# Antibody mutations against a predicted adenylate cyclase from Methanobacteriales

Target (possibly one domain of the protein): MIEVEVKAKISSGDEVSERIISLGGRHVSDEEQTDIYFNAPHRDFAETDEALRIRKTGERTFITYKGPKIDDRSKTRKELEVEVADAETAAGILESLGFRRVRDVLKERRTYSLEDFTISIDTVRGLGTYLEIERDLPDGSDYGDALSEIFELYRKLGVSEGFERKSYLELLEAEAE

Starting antibody Fv, with each chain numbered sequentially: VH: EVQLVESGGGLVQPGGSLRLSCAASGFTLSNAGIHWVRQAPGKGLEWVGLIIPALGQIIYDPKFQDRATISADNSKNTAYLQMNSLRAEDTAVYYCARHTPYGPDYWGQGTLVTVSS VL: DIQMTQSPSSLSASVGDRVTITCRASRDIYGFLNWYQQKPGKAPKVLIYYADDLHEGVPSRFSGSGSGTDYTLTISSLQPEDFATYYCLQGFSDSRTFGQGTKVEIK

In silico complex, binder last:
Amino acid sequence: MIEVEVKAKISSGDEVSERIISLGGRHVSDEEQTDIYFNAPHRDFAETDEALRIRKTGERTFITYKGPKIDDRSKTRKELEVEVADAETAAGILESLGFRRVRDVLKERRTYSLEDFTISIDTVRGLGTYLEIERDLPDGSDYGDALSEIFELYRKLGVSEGFERKSYLELLEAEAE
Amino acid sequence: EVQLVESGGGLVQPGGSLRLSCAASGFTLSNAGIHWVRQAPGKGLEWVGLIIPALGQIIYDPKFQDRATISADNSKNTAYLQMNSLRAEDTAVYYCARHTPYGPDYWGQGTLVTVSS
Amino acid sequence: DIQMTQSPSSLSASVGDRVTITCRASRDIYGFLNWYQQKPGKAPKVLIYYADDLHEGVPSRFSGSGSGTDYTLTISSLQPEDFATYYCLQGFSDSRTFGQGTKVEIK
């Protein structure tokens, strides 16, 4: 499954939320997410464009590997994800294998559904508020057509600037310097 | 060190076929992809197509769709371009280039295909 | 298909000149435009990704700008090694498209 997504920094999550609802969107969920990122003992994920994290969201915990970006049109990556019972035990396993905890990303995510789009408003500690719009790319569909539809939705939501290709981890690392 | 080497060029008669190879080293082809680009003598670059094995995508410029086939053999870290029904206009240097999330970056030196009676 | 039109098709310039090359897309390509340099008998080399991101190791005299349908490559002070042909490439659609090229020659 290929997802097409675009992220933008925004000034007001509440204003965008109101516009999503007025366009016929539906509120799906609110979640607090704590992402604990690790680096490998044998390569530098910042250099290879990889990510390994343990995500705590509600009462659930996931371990996720994200490979390098595959295509230049979106943030599309190979992802491997599995639910685990206990975050501390999962972290201990990774640390015993030589992986090192490097940074936490804390955010509140408000999720909406509109047509075949998934819309997320993220308030990220240390960064501010971001809007992410994504959809699945149907088999045989042109990426550019799908991206055009996402950019058109951004325009309808009043967002014409602030588009961001960097992950929240990359943005937080850039500020720490 | 990233390196791409094209092979399989040469003289071909009109109506014939070509099968070009792009041997990659210094990276794993199945984690990236390969563009095929050609350049007729004295002319500009012309994009032929792209294979991205991890996405299961093979994409052609429409003008080549009906006579070109791009494939990859991940065990040999090699991509291929097959073209049939060749014409004089297909005379060109054929390049392969590594696909990255930013587009083609490293290119091979090219292999010349000459279509002539 | 997205058509890419470069201008000028060629230009003559002296070392130290500021050179500007433009590329126009037949539709909005949302910044998915790369610039390449090719010297005679050589394979192309990438200069700029995504309209304005300079590739590692490319001299800072090269810069890119633009949005929508109009994109520009600028060489702020032309050097002897910069005499080459320059191509834009749109990466927005599945089927990529090169511009026809701009040859930069010694005056």
């Amino acid at each position: 499954m290929i997802e097409v997504e675009v992220k933008a920094k925004i000034s007001s999550g509440d204003e965008v939320s109101e516009r999503i609802i007025s366009l016929g969107g539906r509120h799906v969920s609110d979640e607090e997410q704590t992402d604990i990122y690790f680096n490998a003992p044998h390569r530098d994920f910042a250099e290879t464009d990889e990510a390994l994290r343990i995500r705590k969201t509600g009462e659930r915990t996931f371990i996720t590997y994200k490979g390098p970006k595959i295509d230049d049109r979106s943030k599309t990556r190979k992802e491997l994800e599995v639910e685990v019972a206990d975050a501390e035990t999962a972290a201990g396993i990774l640390e015993s294998l030589g992986f090192r905890r490097v940074r936490d990303v804390l955010k509140e995510r408000r999720t909406y559904s509109l047509e075949d789009f998934t819309i997320s408003i993220d308030t990220v500690r240390g960064l501010g508020t971001y809007l992410e719009i994504e959809r699945d790319l149907p088999d045989g569909s042109d990426y550019g057509d799908a991206l055009s539809e996402i950019f058109e939705l951004y325009r309808k939501l009043g967002v014409s600037e602030g588009f961001e290709r960097k992950s929240y981890l990359e943005l937080l690392e850039a500020e720490a310097e | 060190e990233v390196q791409l080497v094209e092979s399989g060029g040469g003289l071909v008669q009109p109506g014939g076929s070509l099968r070009l190879s792009c041997a990659a080293s210094g990276f794993t082809l199945s984690n990236a992809g390969i563009h095929w680009v050609r350049q007729a003598p004295g002319k500009g670059l012309e994009w032929v197509g792209l294979i991205i094995p991890a996405l299961g995508q093979i994409i052609y410029d429409p003008k080549f769709q009906d006579r070109a086939t791009i494939s990859a053999d991940n065990s040999k870290n090699t991509a291929y371009l097959q073209m049939n029904s060749l014409r004089a206009e297909d005379t060109a240097v054929y390049y392969c280039a590594r696909h990255t999330p930013y587009g083609p970056d490293y290119w091979g030196q090219g292999t010349l295909v000459t279509v002539s009676s | 298909d997205i058509q890419m039109t470069q201008s000028p098709s060629s230009l003559s310039a002296s070392v130290g000149d500021r050179v500007t090359i433009t590329c126009r897309a037949s539709r909005d390509i949302y910044g998915f435009l790369n610039w390449y340099q090719q010297k005679p008998g050589k394979a192309p080399k990438v200069l700029i990704y995504y309209a304005d991101d300079l590739h590692e190791g490319v001299p800072s005299r090269f810069s890119g700008s633009g949005s929508g349908t109009d994109y520009t490559l600028t060489i702020s002070s032309l050097q002897p090694e910069d005499f080459a042909t320059y191509y834009c490439l749109q990466g927005f659609s599945d089927s990529r498209t090169f511009g026809q090229g701009t040859k930069v020659e010694i005056k």

None of these antibodies has been made or tested, so all structures and binding effects are computed.

## Trial 1: heavy-chain Q57K

Replacing Gln57 in CDR-H2 with lysine is predicted to be very harmful. The glutamine only grazes the target's Ile2, Leu137 and Tyr143, and with lysine the antibody has no reliably modelled placement. Such light contacts don't explain so large an effect. The starting design remains the baseline.

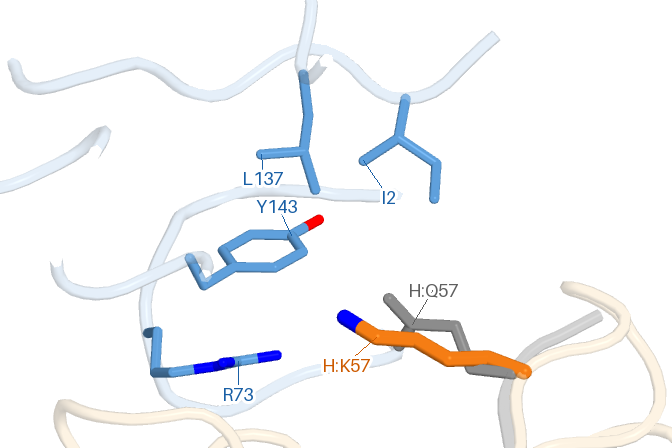
Heavy-chain Q57K overlaid on the earlier pose, with the old side chain in gray, the new one in orange, and target residues Ile2, Arg73, Leu137 and Tyr143 in blue. Throughout, dashed lines are the polar contacts of just the one model drawn; some don't hold up in repeat predictions, and the text doesn't count them.

## Trial 2: light-chain F32Y

With tyrosine in place of Phe32 in CDR-L1, the antibody is expected to be a much stronger binder. The phenylalanine rests against the target's Asp72, Arg73 and Leu147. Tyrosine keeps Arg73 and Leu147, leaves Asp72 and reaches Phe151, which light-chain Phe92 now touches too.

Tyrosine plausibly suits this border between a charged loop and a hydrophobic helix face because it combines an aromatic ring with a polar tip. Contacts also shift elsewhere: heavy-chain Gln57 gains a hydrogen bond to the backbone of target Ser141, while light-chain Arg27 loses its salt bridge to target Asp145. The benefit may therefore involve the whole interface resettling. F32Y joins the baseline.

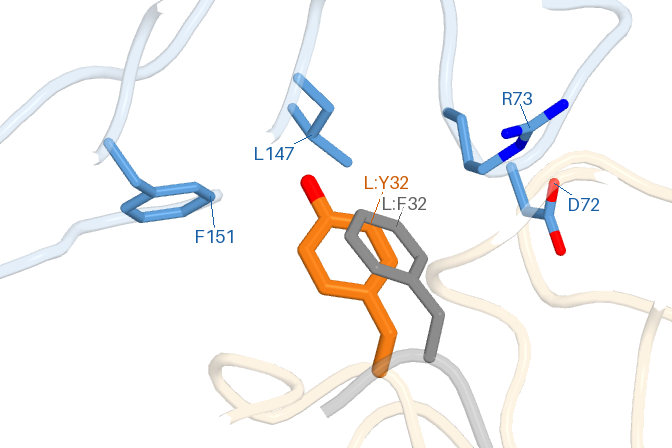
Light-chain F32Y with target residues Asp72, Arg73, Leu147 and Phe151.

## Trial 3: heavy-chain P101K

Swapping Pro101 in CDR-H3 for lysine is predicted to be beneficial. Proline lies against the target's Lys69 and Ile70. Lysine keeps the Lys69 contact, gives up Ile70 and extends to Asp49, forming a salt bridge. Meanwhile, heavy-chain Leu55 picks up Ile70.

The likely advantage is that a long, positive side chain reaches a carboxylate that proline cannot pair with. P101K is carried forward.

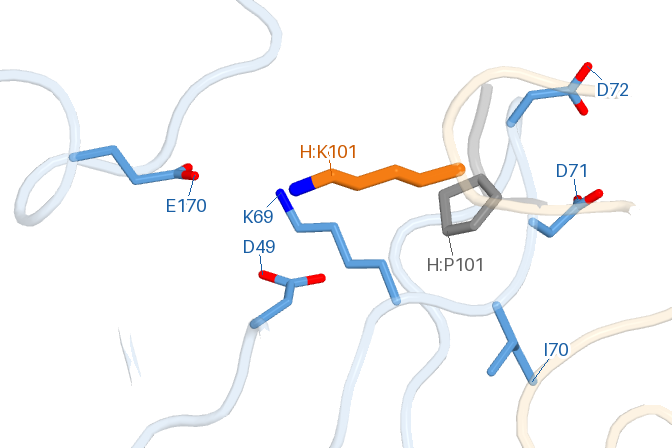
Heavy-chain P101K with target residues Asp49, Lys69, Ile70, Asp71, Asp72 and Glu170.

## Trial 4: heavy-chain K101R

Arginine at the same CDR-H3 position is predicted to be neutral. Like lysine, it touches the target's Lys69 and pairs with Asp49. It adds a salt bridge to Glu170, but also brings its charge close to that of Lys69. The attraction and repulsion may cancel, and either basic residue seems to serve. The baseline keeps Lys101.

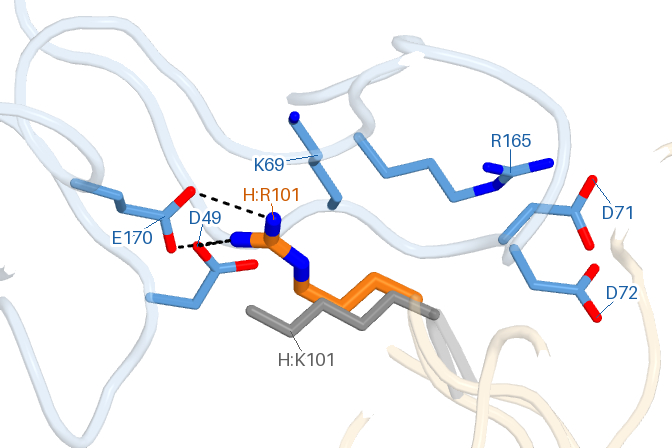
Heavy-chain K101R with target residues Asp49, Lys69, Asp71, Asp72, Arg165 and Glu170.

## Trial 5: heavy-chain T100R

Changing Thr100 in CDR-H3 to arginine gives a poorer predicted binder. Threonine makes a main-chain hydrogen bond with the backbone of target Asp72, whereas arginine merely brushes Pro68, Lys69 and Ile70 and finds no acidic partner.

Heavy-chain Lys101 takes over the backbone bonding, but heavy-chain Leu55 loses its contacts with target Ile70 and Asp71, and heavy-chain His99 comes away from Asp72. The bulkier residue probably disturbs how the antibody sits on this loop. Thr100 stays.

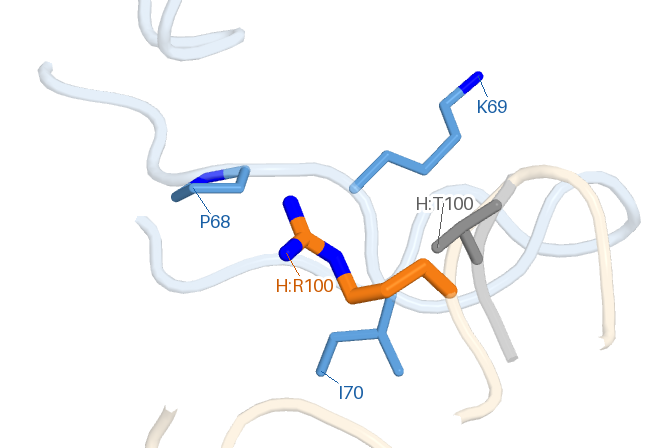
Heavy-chain T100R with target residues Pro68, Lys69 and Ile70.

## Trial 6: light-chain Y32N

Asparagine in place of Tyr32 in CDR-L1 is predicted to be strongly deleterious. Tyrosine nestles against the target's Arg73, Leu147 and Phe151, while the asparagine variant yields no dependable model of the complex. Asparagine is polar too, but it is short and has no ring, which suggests that a polar group helps here only alongside a broad packing surface. Tyr32 is retained.

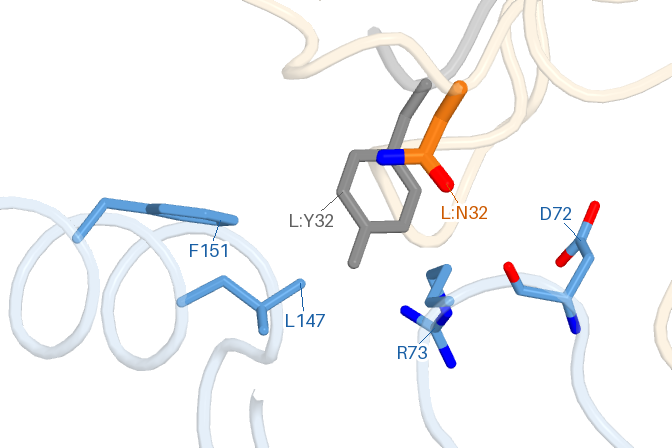
Light-chain Y32N with target residues Asp72, Arg73, Leu147 and Phe151.

## Trial 7: light-chain Y30R

Turning Tyr30 of CDR-L1 into arginine makes for a far poorer predicted binder. The tyrosine leans on Phe151 in the target's helix. With arginine, the binding orientation becomes uncertain, so no new contacts can be trusted. A flexible, charged side chain is presumably a poor substitute for a ring against this hydrophobic patch. The baseline is unchanged.

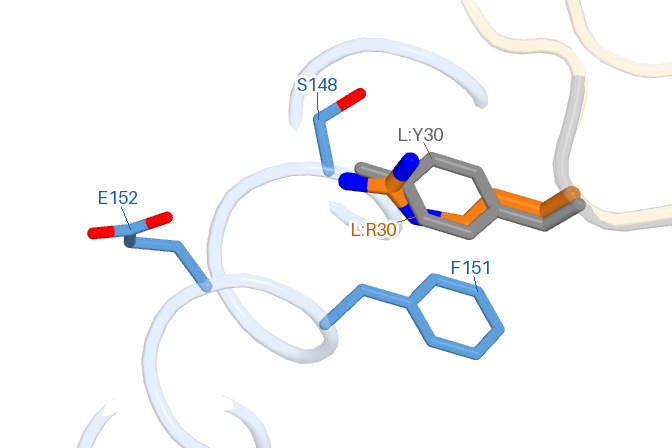
Light-chain Y30R overlaid on the earlier pose, with target residues Ser148, Phe151 and Glu152.

## Trial 8: light-chain R96S

Shortening Arg96 in CDR-L3 to serine is predicted to be harmful. In the baseline, the arginine forms a salt bridge with the target's Asp72, despite sitting near the like charge of Arg73. Serine makes no consistent contact with the target, and light-chain Phe92 and Asp94 lose backbone hydrogen bonds to target Gly144 and Asp142, respectively. The salt bridge appears to be worth more than relief from the repulsion, and Arg96 stays.

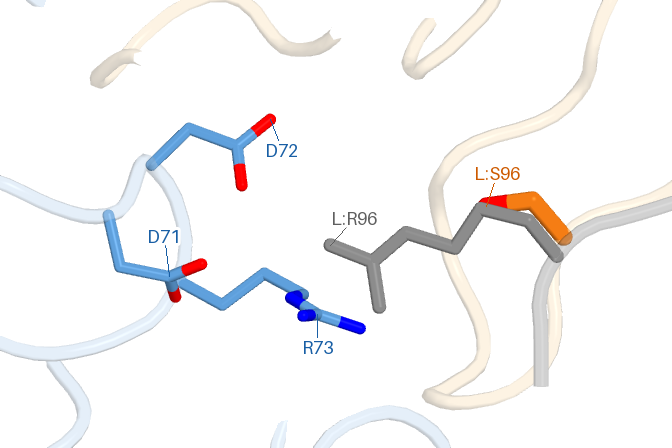
Light-chain R96S with target residues Asp71, Asp72 and Arg73.

## Trial 9: light-chain Y50W

Tryptophan in place of Tyr50 in CDR-L2 is predicted to be harmless, though no improvement. Tyrosine lies against the target's Arg165 and hydrogen-bonds to the backbone of Asp72. Tryptophan keeps only the Arg165 contact.

Light-chain Tyr30 and Tyr32 also gain contacts with Arg165, perhaps offsetting the hydrogen bonds lost here and in CDR-L3. Either ring seems a suitable surface for an arginine to rest on. The baseline keeps Tyr50.

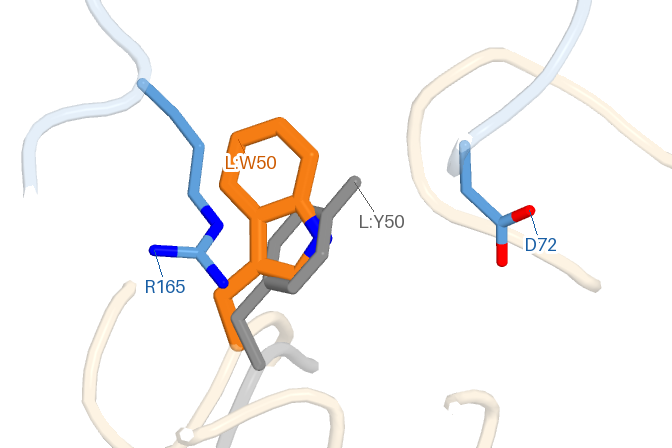
Light-chain Y50W with target residues Asp72 and Arg165.

## Trial 10: light-chain R96E

Reversing the charge of Arg96 in CDR-L3 with glutamate is expected to give a much weaker binder. The salt bridge to the target's Asp72 is replaced by one to Arg73, which looks like a fair trade. However, heavy-chain Leu55 and His99 lose packing against the target's Ile70 to Asp72 stretch.

With both Asp71 and Asp72 in that loop, a negative charge is probably unwelcome. This fits the predicted order of arginine, then serine, then glutamate. The mutation is dropped.

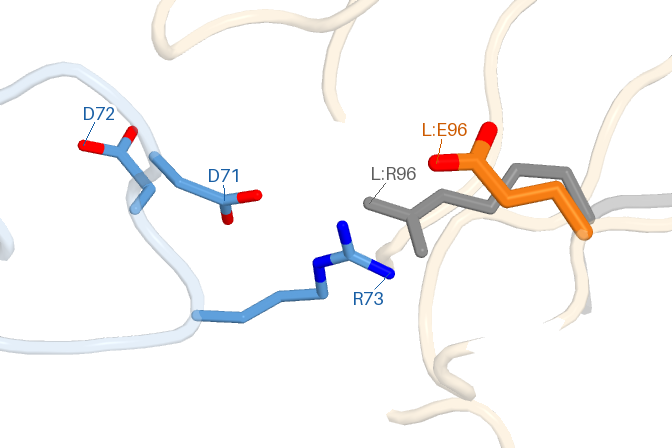
Light-chain R96E with target residues Asp71, Asp72 and Arg73.

## Trial 11: heavy-chain Q57K

On a baseline that now carries light-chain F32Y and heavy-chain P101K, lysine at CDR-H2 position 57 is predicted to be helpful. Gln57 here rests against the target's Tyr143. Lysine keeps that contact and adds a hydrogen bond to the backbone of Ser141, although light-chain Phe92 and Asp94 each lose a backbone hydrogen bond.

The same mutation is predicted to be very harmful in trial 1, so its value depends on context. The intervening mutations may position CDR-H2 so that lysine can lay its chain along the ring and reach the backbone, but neither can be credited alone. Q57K enters the baseline.

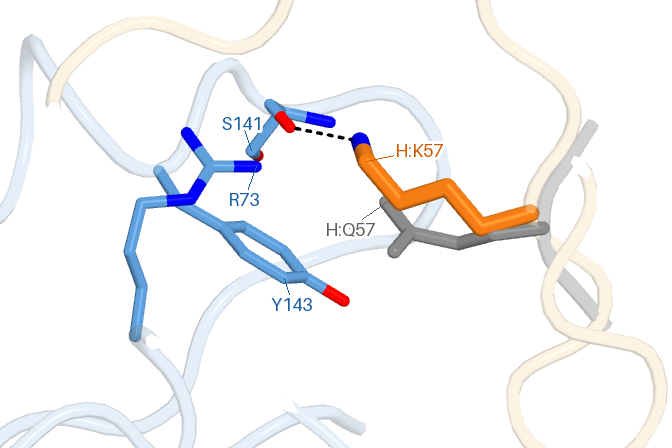
Heavy-chain Q57K with target residues Arg73, Ser141 and Tyr143.

## Trial 12: light-chain F92L

Exchanging Phe92 in CDR-L3 for leucine is predicted to be neutral. Phenylalanine covers Gly144, Leu147, Ser148 and Phe151 on the target's helix. Leucine holds on to Gly144 and Leu147, and the main-chain hydrogen bond to target Arg73 survives. Light-chain Tyr30 picks up Ser148, possibly compensating. A smaller hydrophobic residue seems sufficient, but with nothing gained, Phe92 remains.

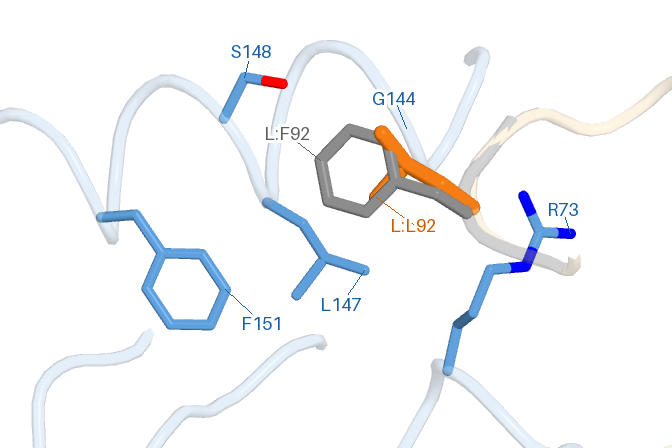
Light-chain F92L with target residues Arg73, Gly144, Leu147, Ser148 and Phe151.

## Trial 13: heavy-chain H99K

The antibody is expected to be a far weaker binder when His99 in CDR-H3 becomes lysine. Histidine hydrogen-bonds to the target's Asp71 and sits against Asp72. Lysine forms a salt bridge with Asp71 and a hydrogen bond to the Ile70 backbone, but leaves Asp72.

Elsewhere on the heavy chain, Leu55 loses its contact with target Asp71, Lys57 its bond to Ser141, and Lys101 its packing against Asp49. The compact histidine may preserve a fit that matters more than the new salt bridge. His99 is kept.

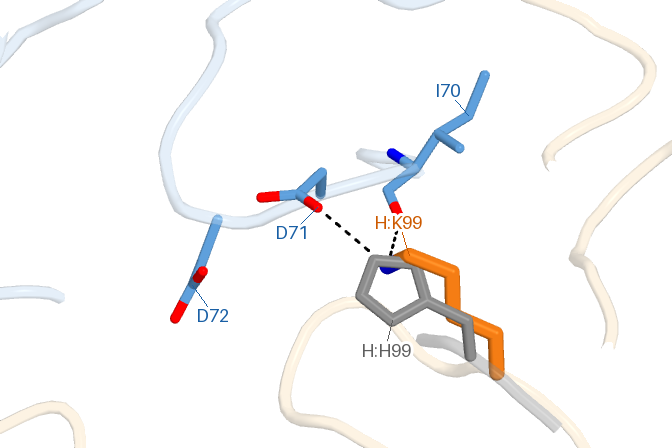
Heavy-chain H99K with target residues Ile70, Asp71 and Asp72.

## Trial 14: heavy-chain N31T

Threonine in place of Asn31 in CDR-H1 leaves an equally good predicted binder. Both residues only skim the target's Ile70, so this peripheral position probably contributes little with either one. Asn31 stays.

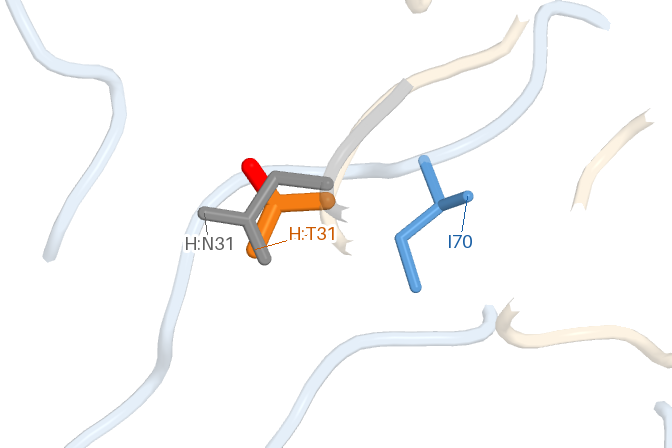
Heavy-chain N31T with target residue Ile70.

## The resulting design

The best design combines light-chain F32Y with heavy-chain P101K and Q57K. It is a far better predicted binder than the starting antibody, and its interface is modelled with confidence.

Final sequence: VH: EVQLVESGGGLVQPGGSLRLSCAASGFTLSNAGIHWVRQAPGKGLEWVGLIIPALGKIIYDPKFQDRATISADNSKNTAYLQMNSLRAEDTAVYYCARHTKYGPDYWGQGTLVTVSS VL: DIQMTQSPSSLSASVGDRVTITCRASRDIYGYLNWYQQKPGKAPKVLIYYADDLHEGVPSRFSGSGSGTDYTLTISSLQPEDFATYYCLQGFSDSRTFGQGTKVEIK

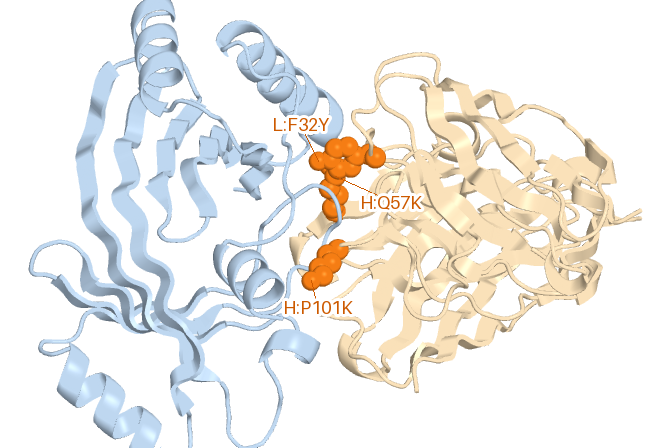
The whole final complex, with the target in pale blue, the antibody in pale orange and the side chains that differ from the start as orange spheres.

## What this target wants from a binder

On the target's helix, around Leu147 and Phe151, the predictions favor aromatic and hydrophobic cover. That means tyrosine at light-chain 30 and 32, and phenylalanine or leucine at light-chain 92. In the final model, Tyr32 also hydrogen-bonds to target Arg165, which accepts either tyrosine or tryptophan at light-chain 50.

Along the target's Lys69 to Arg73 loop, they favor arginine at light-chain 96 to pair with Asp72, histidine at heavy-chain 99 and threonine at heavy-chain 100. Heavy-chain Leu55 and light-chain Asp94 also contact this loop, though neither is varied here. Heavy-chain 101 suits lysine or arginine, reaching target Asp49. Lysine at heavy-chain 57, beside target Ser141 and Tyr143, is favored only with the other retained mutations in place.

The predictions argue against trading the CDR-L1 rings for small polar or charged side chains, removing or reversing the charge at light-chain 96, and putting long basic residues at heavy-chain 99 or 100. A new salt bridge is favored only where the surrounding fit survives.